# Mutating a nanobody against a bacterial DUF3842 family protein

The target, a bacterial DUF3842 family protein: MKKIVIIDGQGGRLGKLLVEETRARMPQAHILVIGTNGVATSTMQKAGADQAATGENPVVRGVQDADAVLGPMGIVVSDAILGEVTPVMAQAVGSCRARKFLVPMNSCGVWVAGTQEMGLAGYVKLVVEEAARYLEEEDA

The starting nanobody binder, numbered sequentially along its chain: EVQLVESGGGLVQAGESLRLSCAASGSISDIYLMGWYRQPPGKQREGVAAIFLSGRLGYAESVKGRFAISKANAKNTVYLQMNSLRPEDTAVYYCKVDAGYDEYWGQGTQVTVSS

Computed backbone of the complex, before any changes:
């Protein structure tokens, strides 16, 4: 059983979409959601997560045994998402063993080249499909 | 708290033009898509025109060459110029902003094109 960690902030909308798509594409996966705040956590939990936690230390601990980490690109950028992503969170996510599958964003001092003609739901679908393919190949 | 307010709809004759406007009441960050959708009588809502994260524009095949989407960043406003209108363009037109924080929809503005 694969463990997928989904991290989001603000209202948790992006994270909610990731939970929903992950459940649809990988129904056997164990989904841990971690919000940078309680609203994001609640939103993602209600979308169908198996476990939920809030805050910095859950991010640090939760990513250590993840098979994949999904979220907005800001989860690897210190002070992203209006400061909700602490430097400690960004470091833990960026340095963890799991592959990161990230939705692009052009905020937090970042501009991302090569983005596609789609809305948020499209990027969510693309990210989850790539994560699923990656995890299926790891199952040799 | 952010609201999208559409304006510019109305009744026109076939072949005429209309310009729709959609103004946001506040700042919206991390926009993946801003655009226009429409719901013709008795049909499902469909996409009309969009501005994507990259700034590239997309159009439904049925409106290419007749409609043009644009934005005024300083005014938090997106526009739809609709030229060479046809009776089949009759619909309620909705403004949408698809952002990381939330999905925003306007209330809709009626466009009616008579033959």
């Amino acid at each position: 059983m694969k463990k997928i960690v989904i991290i989001d902030g603000q209202g948790g909308r992006l994270g909610k979409l990731l939970v929903e798509e992950t459940r649809a594409r990988m129904p056997q996966a164990h989904i841990l959601v971690i919000g940078t705040n309680g609203v994001a956590t609640s939103t993602m939990q209600k979308a169908g997560a198996d476990q939920a936690a809030t805050g910095e230390n859950p991010v640090v601990r939760g990513v250590q045994d993840a098979d994949a980490v999904l979220g907005p690109m800001g989860i690897v950028v210190s002070d992203a998402i209006l400061g909700e992503v602490t430097p400690v969170m960004a470091q833990a996510v960026g340095s963890c063993r799991a592959r990161k599958f990230l939705v692009p964003m052009n905020s937090c001092g970042v501009w991302v080249a090569g983005t596609q003609e789609m809305g948020l739901a499209g990027y969510v679908k693309l990210v989850v499909e790539e994560a699923a393919r990656y995890l299926e190949e790891e199952d040799a | 708290e952010v609201q999208l307010v559409e304006s510019g709809g109305g009744l026109v004759q076939a072949g005429e033009s209309l310009r729709l406007s959609c103004a946001a009441s506040g700042s919206i960050s991390d926009i993946y898509l801003m655009g226009w959708y429409r719901q013709p009588p008795g049909k499902q809502r469909e996409g009309v025109a969009a501005i994507f994260l990259s700034g590239r524009l997309g159009y439904a095949e049925s409106v290419k060459g007749r409609f043009a989407i644009s934005k005024a960043n300083a005014k938090n406003t997106v526009y739809l110029q609709m030229n060479s209108l046809r009776p089949e363009d009759t619909a309620v037109y909705y403004c949408k902003v698809d952002a990381g924080y939330d999905e925003y929809w306007g209330q809709g503005t009626q466009v009616t094109v008579s033959s």

Every structure described here, and every gain, loss or lack of change, was estimated by computation rather than measured.

Trial 1. D102Y, in the binder's CDR3, came out behind the starting design, which remained the reference. D102 had only grazed target R13, and the mutant could not be placed reliably on the target. Negative charge near that arginine may have helped, but so faint a contact explained little.

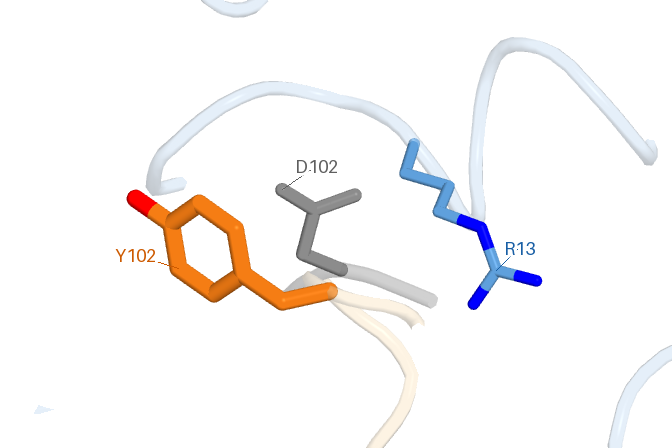
D102Y near target R13, with the old side chain in gray, the new one in orange and target residues in blue. Only one of the repeated predictions is pictured each time, with dashes for its possible hydrogen bonds; only those that persist from model to model count as bonds in the text.

Trial 2. G100Y and E103Q together put the design far behind in the prediction. In CDR3, G100 had brushed target R13, L14 and L120, and E103 had brushed R13; the mutant's contacts were uncertain. Tyrosine may have crowded these helical residues, although the lost negative charge could also have mattered.

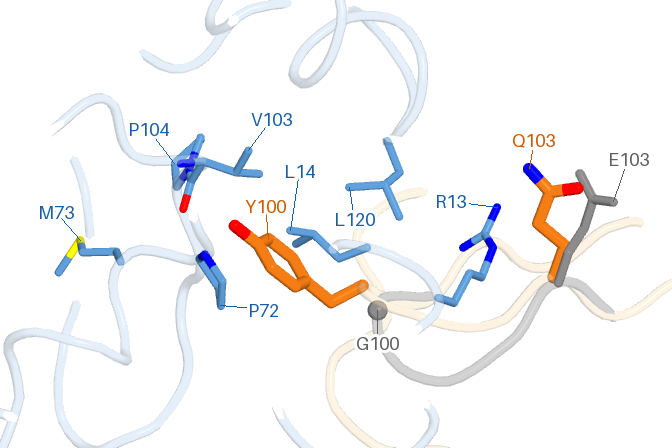
G100Y and E103Q overlaid on the reference pose, with target residues including R13, L14 and L120.

Trial 3. With F52L, in CDR2, the design fell far behind the reference. The binder's phenylalanine had rested against target E117 and M118, and no dependable complex emerged with leucine. Since leucine is also hydrophobic, the ring's broad, flat shape was probably what suited this loop.

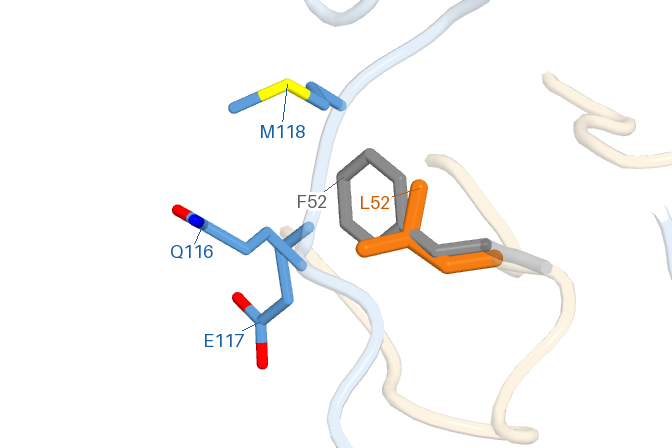
F52L overlaid on the reference pose, beside target Q116, E117 and M118.

Trial 4. The CDR3 mutation D98A came out far behind. D98 had formed a salt bridge with target R13 and a hydrogen bond to the backbone of target L120. Alanine's methyl group can supply neither, which plausibly explained why the mutant had no trustworthy placement.

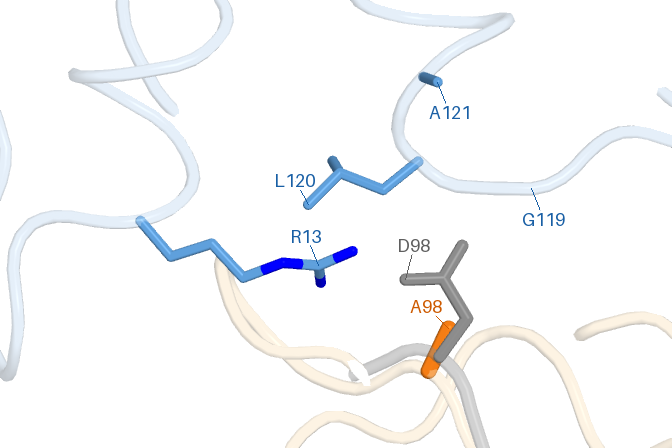
D98A superimposed on the reference pose, with target R13, G119, L120 and A121.

Trial 5. Y32Q, in CDR1, left the design far behind the reference. The tyrosine had lain against target V103, P104, G119, L120 and Y123 while hydrogen bonding to the P104 backbone. The mutant's position was unresolved. Glutamine can form hydrogen bonds, but presumably could not replace an aromatic ring on this largely nonpolar patch.

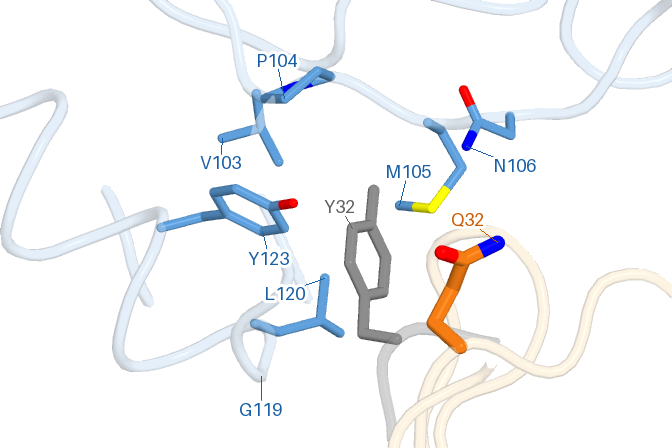
Y32Q among target residues including V103, P104, L120 and Y123.

Trial 6. The prediction put R56F, in CDR2, far behind. The binder's arginine had made a salt bridge with target E117, and no reliable contacts could be assigned to its replacement. An uncharged ring was probably a poor partner for that carboxylate.

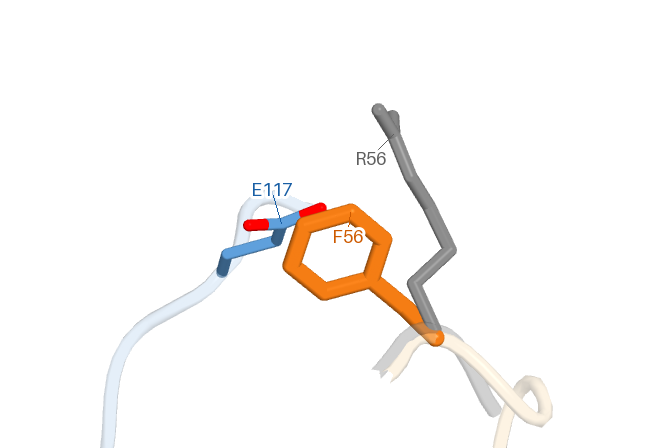
R56F overlaid on the reference pose, next to target E117.

Trial 7. L57A in CDR2, combined with Y101H in CDR3, landed far behind. L57 had only skimmed target E117, whereas Y101 had leaned on target Q10 and G11. Shrinking the tyrosine may have cost useful packing, but with paired mutations and an uncertain complex, neither could be singled out.

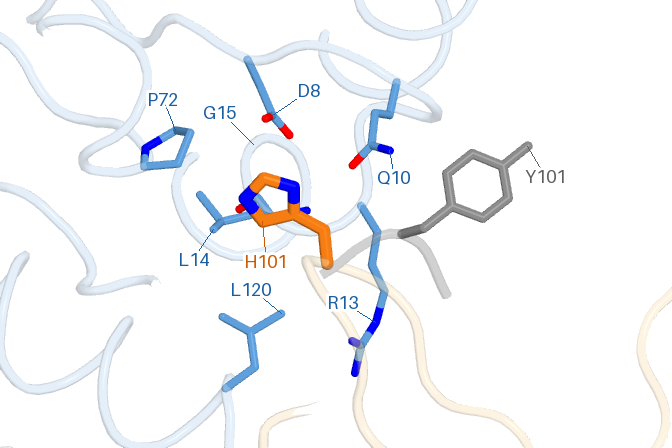
Y101H superimposed on the reference pose, with target residues including D8, Q10, R13 and L14.

Trial 8. A99Q, in CDR3, trailed the reference by a wide margin. A99 had hydrogen bonded to target R13 through its backbone, and the mutant could not be positioned with confidence. Glutamine has the same backbone atoms, so any harm to that bond was likely indirect, perhaps through crowding or a changed loop shape.

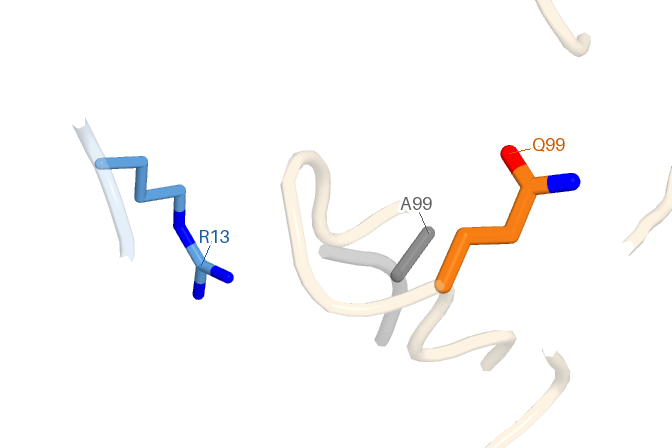
A99Q beside target R13.

Trial 9. F52L and D102Y, now paired, came out far behind. They removed the binder's ring from target E117 and M118 and its charge from near target R13, leaving no credible arrangement. Each had already fallen behind alone, and nothing suggested that one compensated for the other.

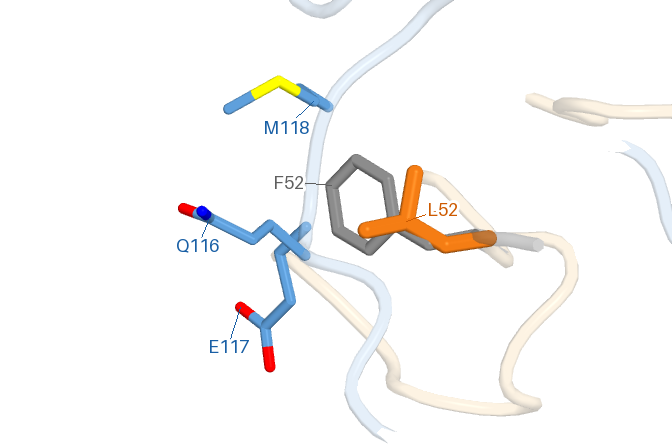
F52L from the double mutant, overlaid on the reference pose near target Q116, E117 and M118.

Trial 10. A99S finished behind in the prediction. The complex was too uncertain to show whether the backbone hydrogen bond to target R13 survived. Serine cost less than glutamine had, but being close to alanine in size, it suggested that polarity or backbone preference mattered as well as bulk.

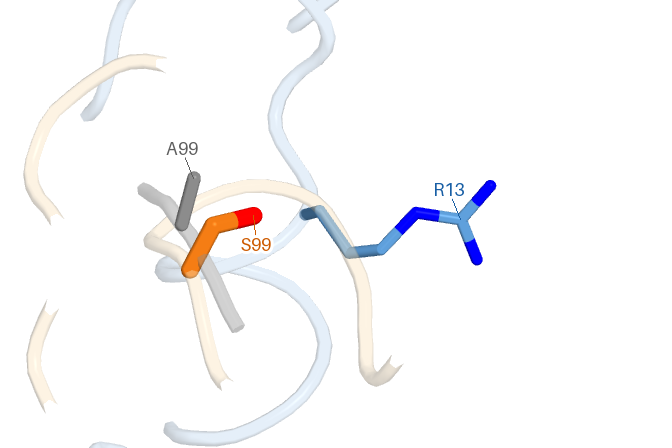
A99S beside target R13.

Trial 11. The combination of F52Y and D98Y fell far behind, with no well-defined fit. One mutation added a hydroxyl to the ring beside target E117 and M118; the other replaced the carboxylate that had engaged target R13 and L120. The result agreed with D98A, but left the separate effect of F52Y unknown.

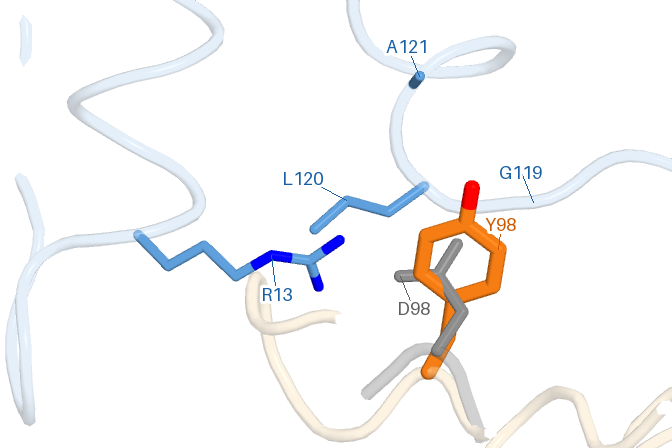
D98Y overlaid on the reference pose, with target R13, G119, L120 and A121.

Trial 12. D30F in CDR1, combined with G100S in CDR3, came out ahead and became the reference. D30 had hydrogen bonded to target S107, whereas F30 nestled against target Q10, L82, M105 and S107. Where G100 had made only glancing contact, S100 hydrogen bonded to target Q10. Elsewhere, binder Y32 lost its packing against target P104. Leucine and methionine are natural neighbors for a phenyl ring, so added hydrophobic contact was a plausible benefit, though the gain belonged to the pair. Both mutations were carried forward.

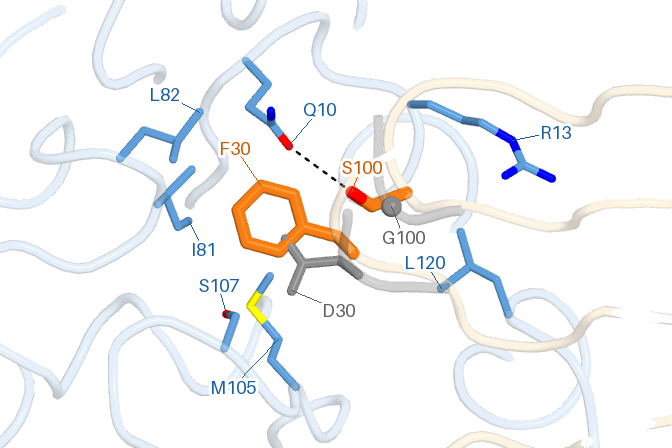
D30F and G100S with target residues including Q10, L82, M105 and S107.

Trial 13. S54R with D98E ended far behind the new reference. S54, in CDR2, had lightly touched target N106 and T115, while D98 had held target R13 and the L120 backbone. The mutant's placement was unreliable. Glutamate kept the charge but may have reached too far, or the large arginine may have fitted badly against the target's loops.

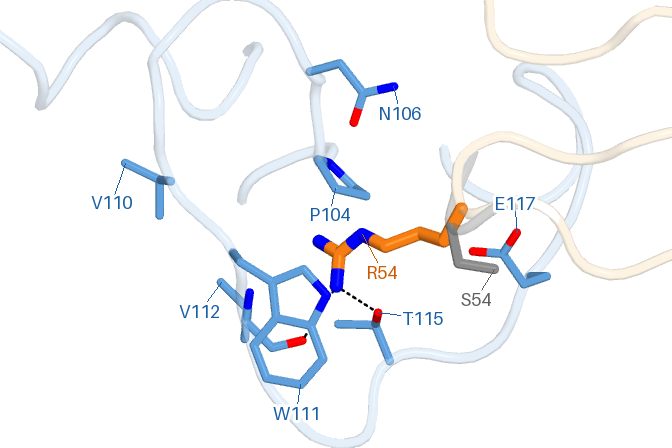
S54R among target residues including N106, W111, T115 and E117.

Trial 14. L53V and A99V together came out far behind, and their new contacts could not be established. L53, in CDR2, had sat against target P104, N106 and T115, with a backbone hydrogen bond to N106; A99 had bonded to target R13. Valine, which branches close to the backbone, may have been too short at 53, too bulky at 99, or both.

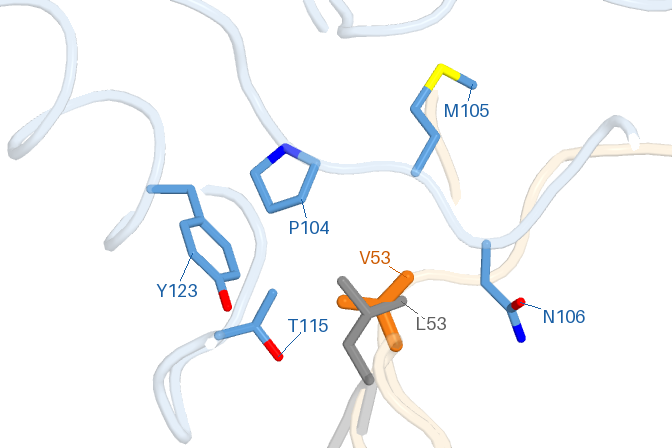
L53V with target P104, M105, N106, T115 and Y123.

Trial 15. S100A moved the design ahead in the prediction and was kept in the reference alongside F30. The serine's hydrogen bond to target Q10 gave way to one between the backbones of binder A100 and target L14. Binder Y101 gained packing and a hydrogen bond with target D8, and binder Y32 regained its packing against target P104. In exchange, F30 no longer rested on target Q10, nor Y101 on target G11. Alanine seemingly let CDR3 settle more favorably, showing how removing a hydroxyl can alter contacts well beyond the mutated residue.

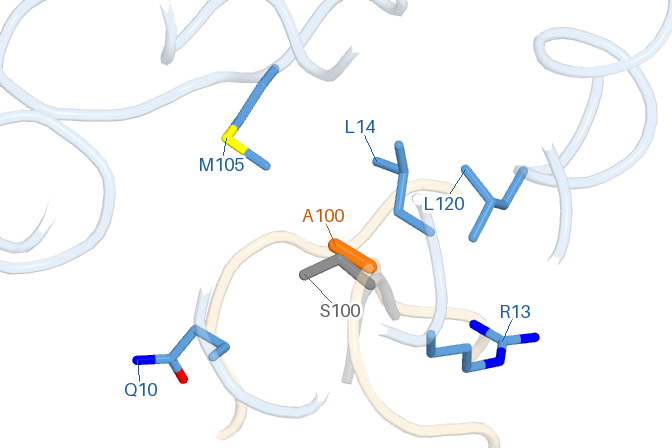
S100A with target Q10, R13, L14, M105 and L120.

Trial 16. Y101M came out behind the reference and was not kept. The tyrosine had hydrogen bonded to target D8 and fitted against D8, G9, Q10, I81 and M105; methionine lay only against target G11. The backbone bond from binder A100 to target L14 also disappeared, as did the packing of binder Y32 against target P104. The rigid ring and its hydroxyl probably helped seat the loop in a way that flexible methionine could not.

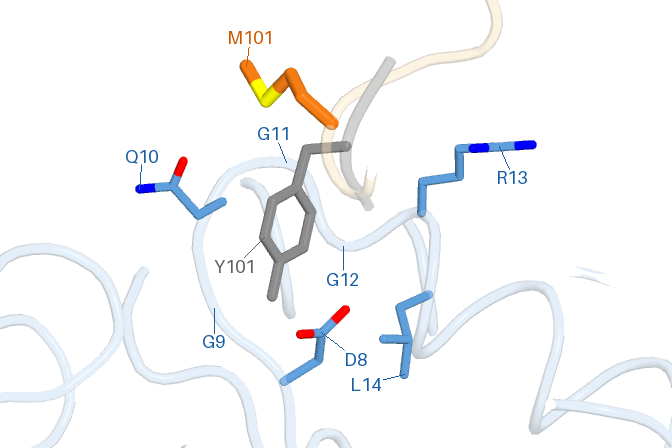
Y101M with target residues including D8, G9, Q10 and G11.

The best design overall was that of trial 15, carrying D30F and G100A relative to the start: EVQLVESGGGLVQAGESLRLSCAASGSISFIYLMGWYRQPPGKQREGVAAIFLSGRLGYAESVKGRFAISKANAKNTVYLQMNSLRPEDTAVYYCKVDAAYDEYWGQGTQVTVSS

It came out far ahead of the starting design in the prediction, with moderate confidence in its modelled interface.

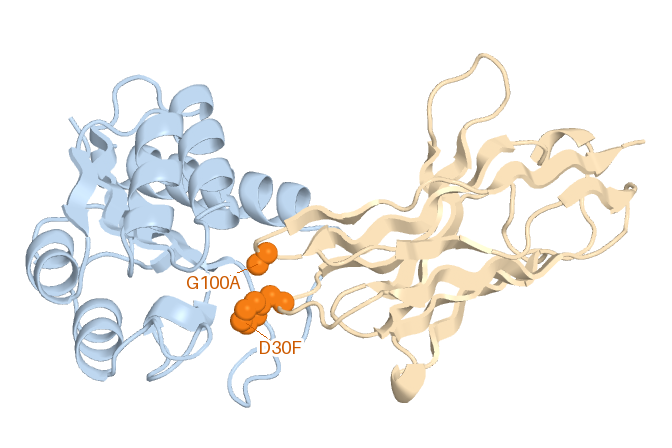
The whole final complex, with the target in pale blue, the binder in pale orange and the side chains changed by D30F and G100A as orange spheres.

Taken together, the predictions favored aromatic side chains at several binder positions: Y32 on the target patch around P104, L120 and Y123, F52 against target E117 and M118, and Y101 reaching target D8. F30 beside target I81, L82 and M105 fitted this pattern, although it was never tested alone. They also favored complementary charges, with binder D98 facing target R13 and binder R56 facing target E117.

At binder positions 99 and 100, where the backbone made the hydrogen bonds to target R13 and L14, small, nonpolar alanine fared best among the residues tried. Binder L33 and L53 added packing against target loops, though L33 was never mutated and L53 only in a pair. The changes to avoid, according to the predictions, were replacing the interface rings with nonaromatic side chains, removing either salt bridge, swapping D102 for tyrosine, and putting a larger or polar residue at 99; bulk at 100 was also suspect.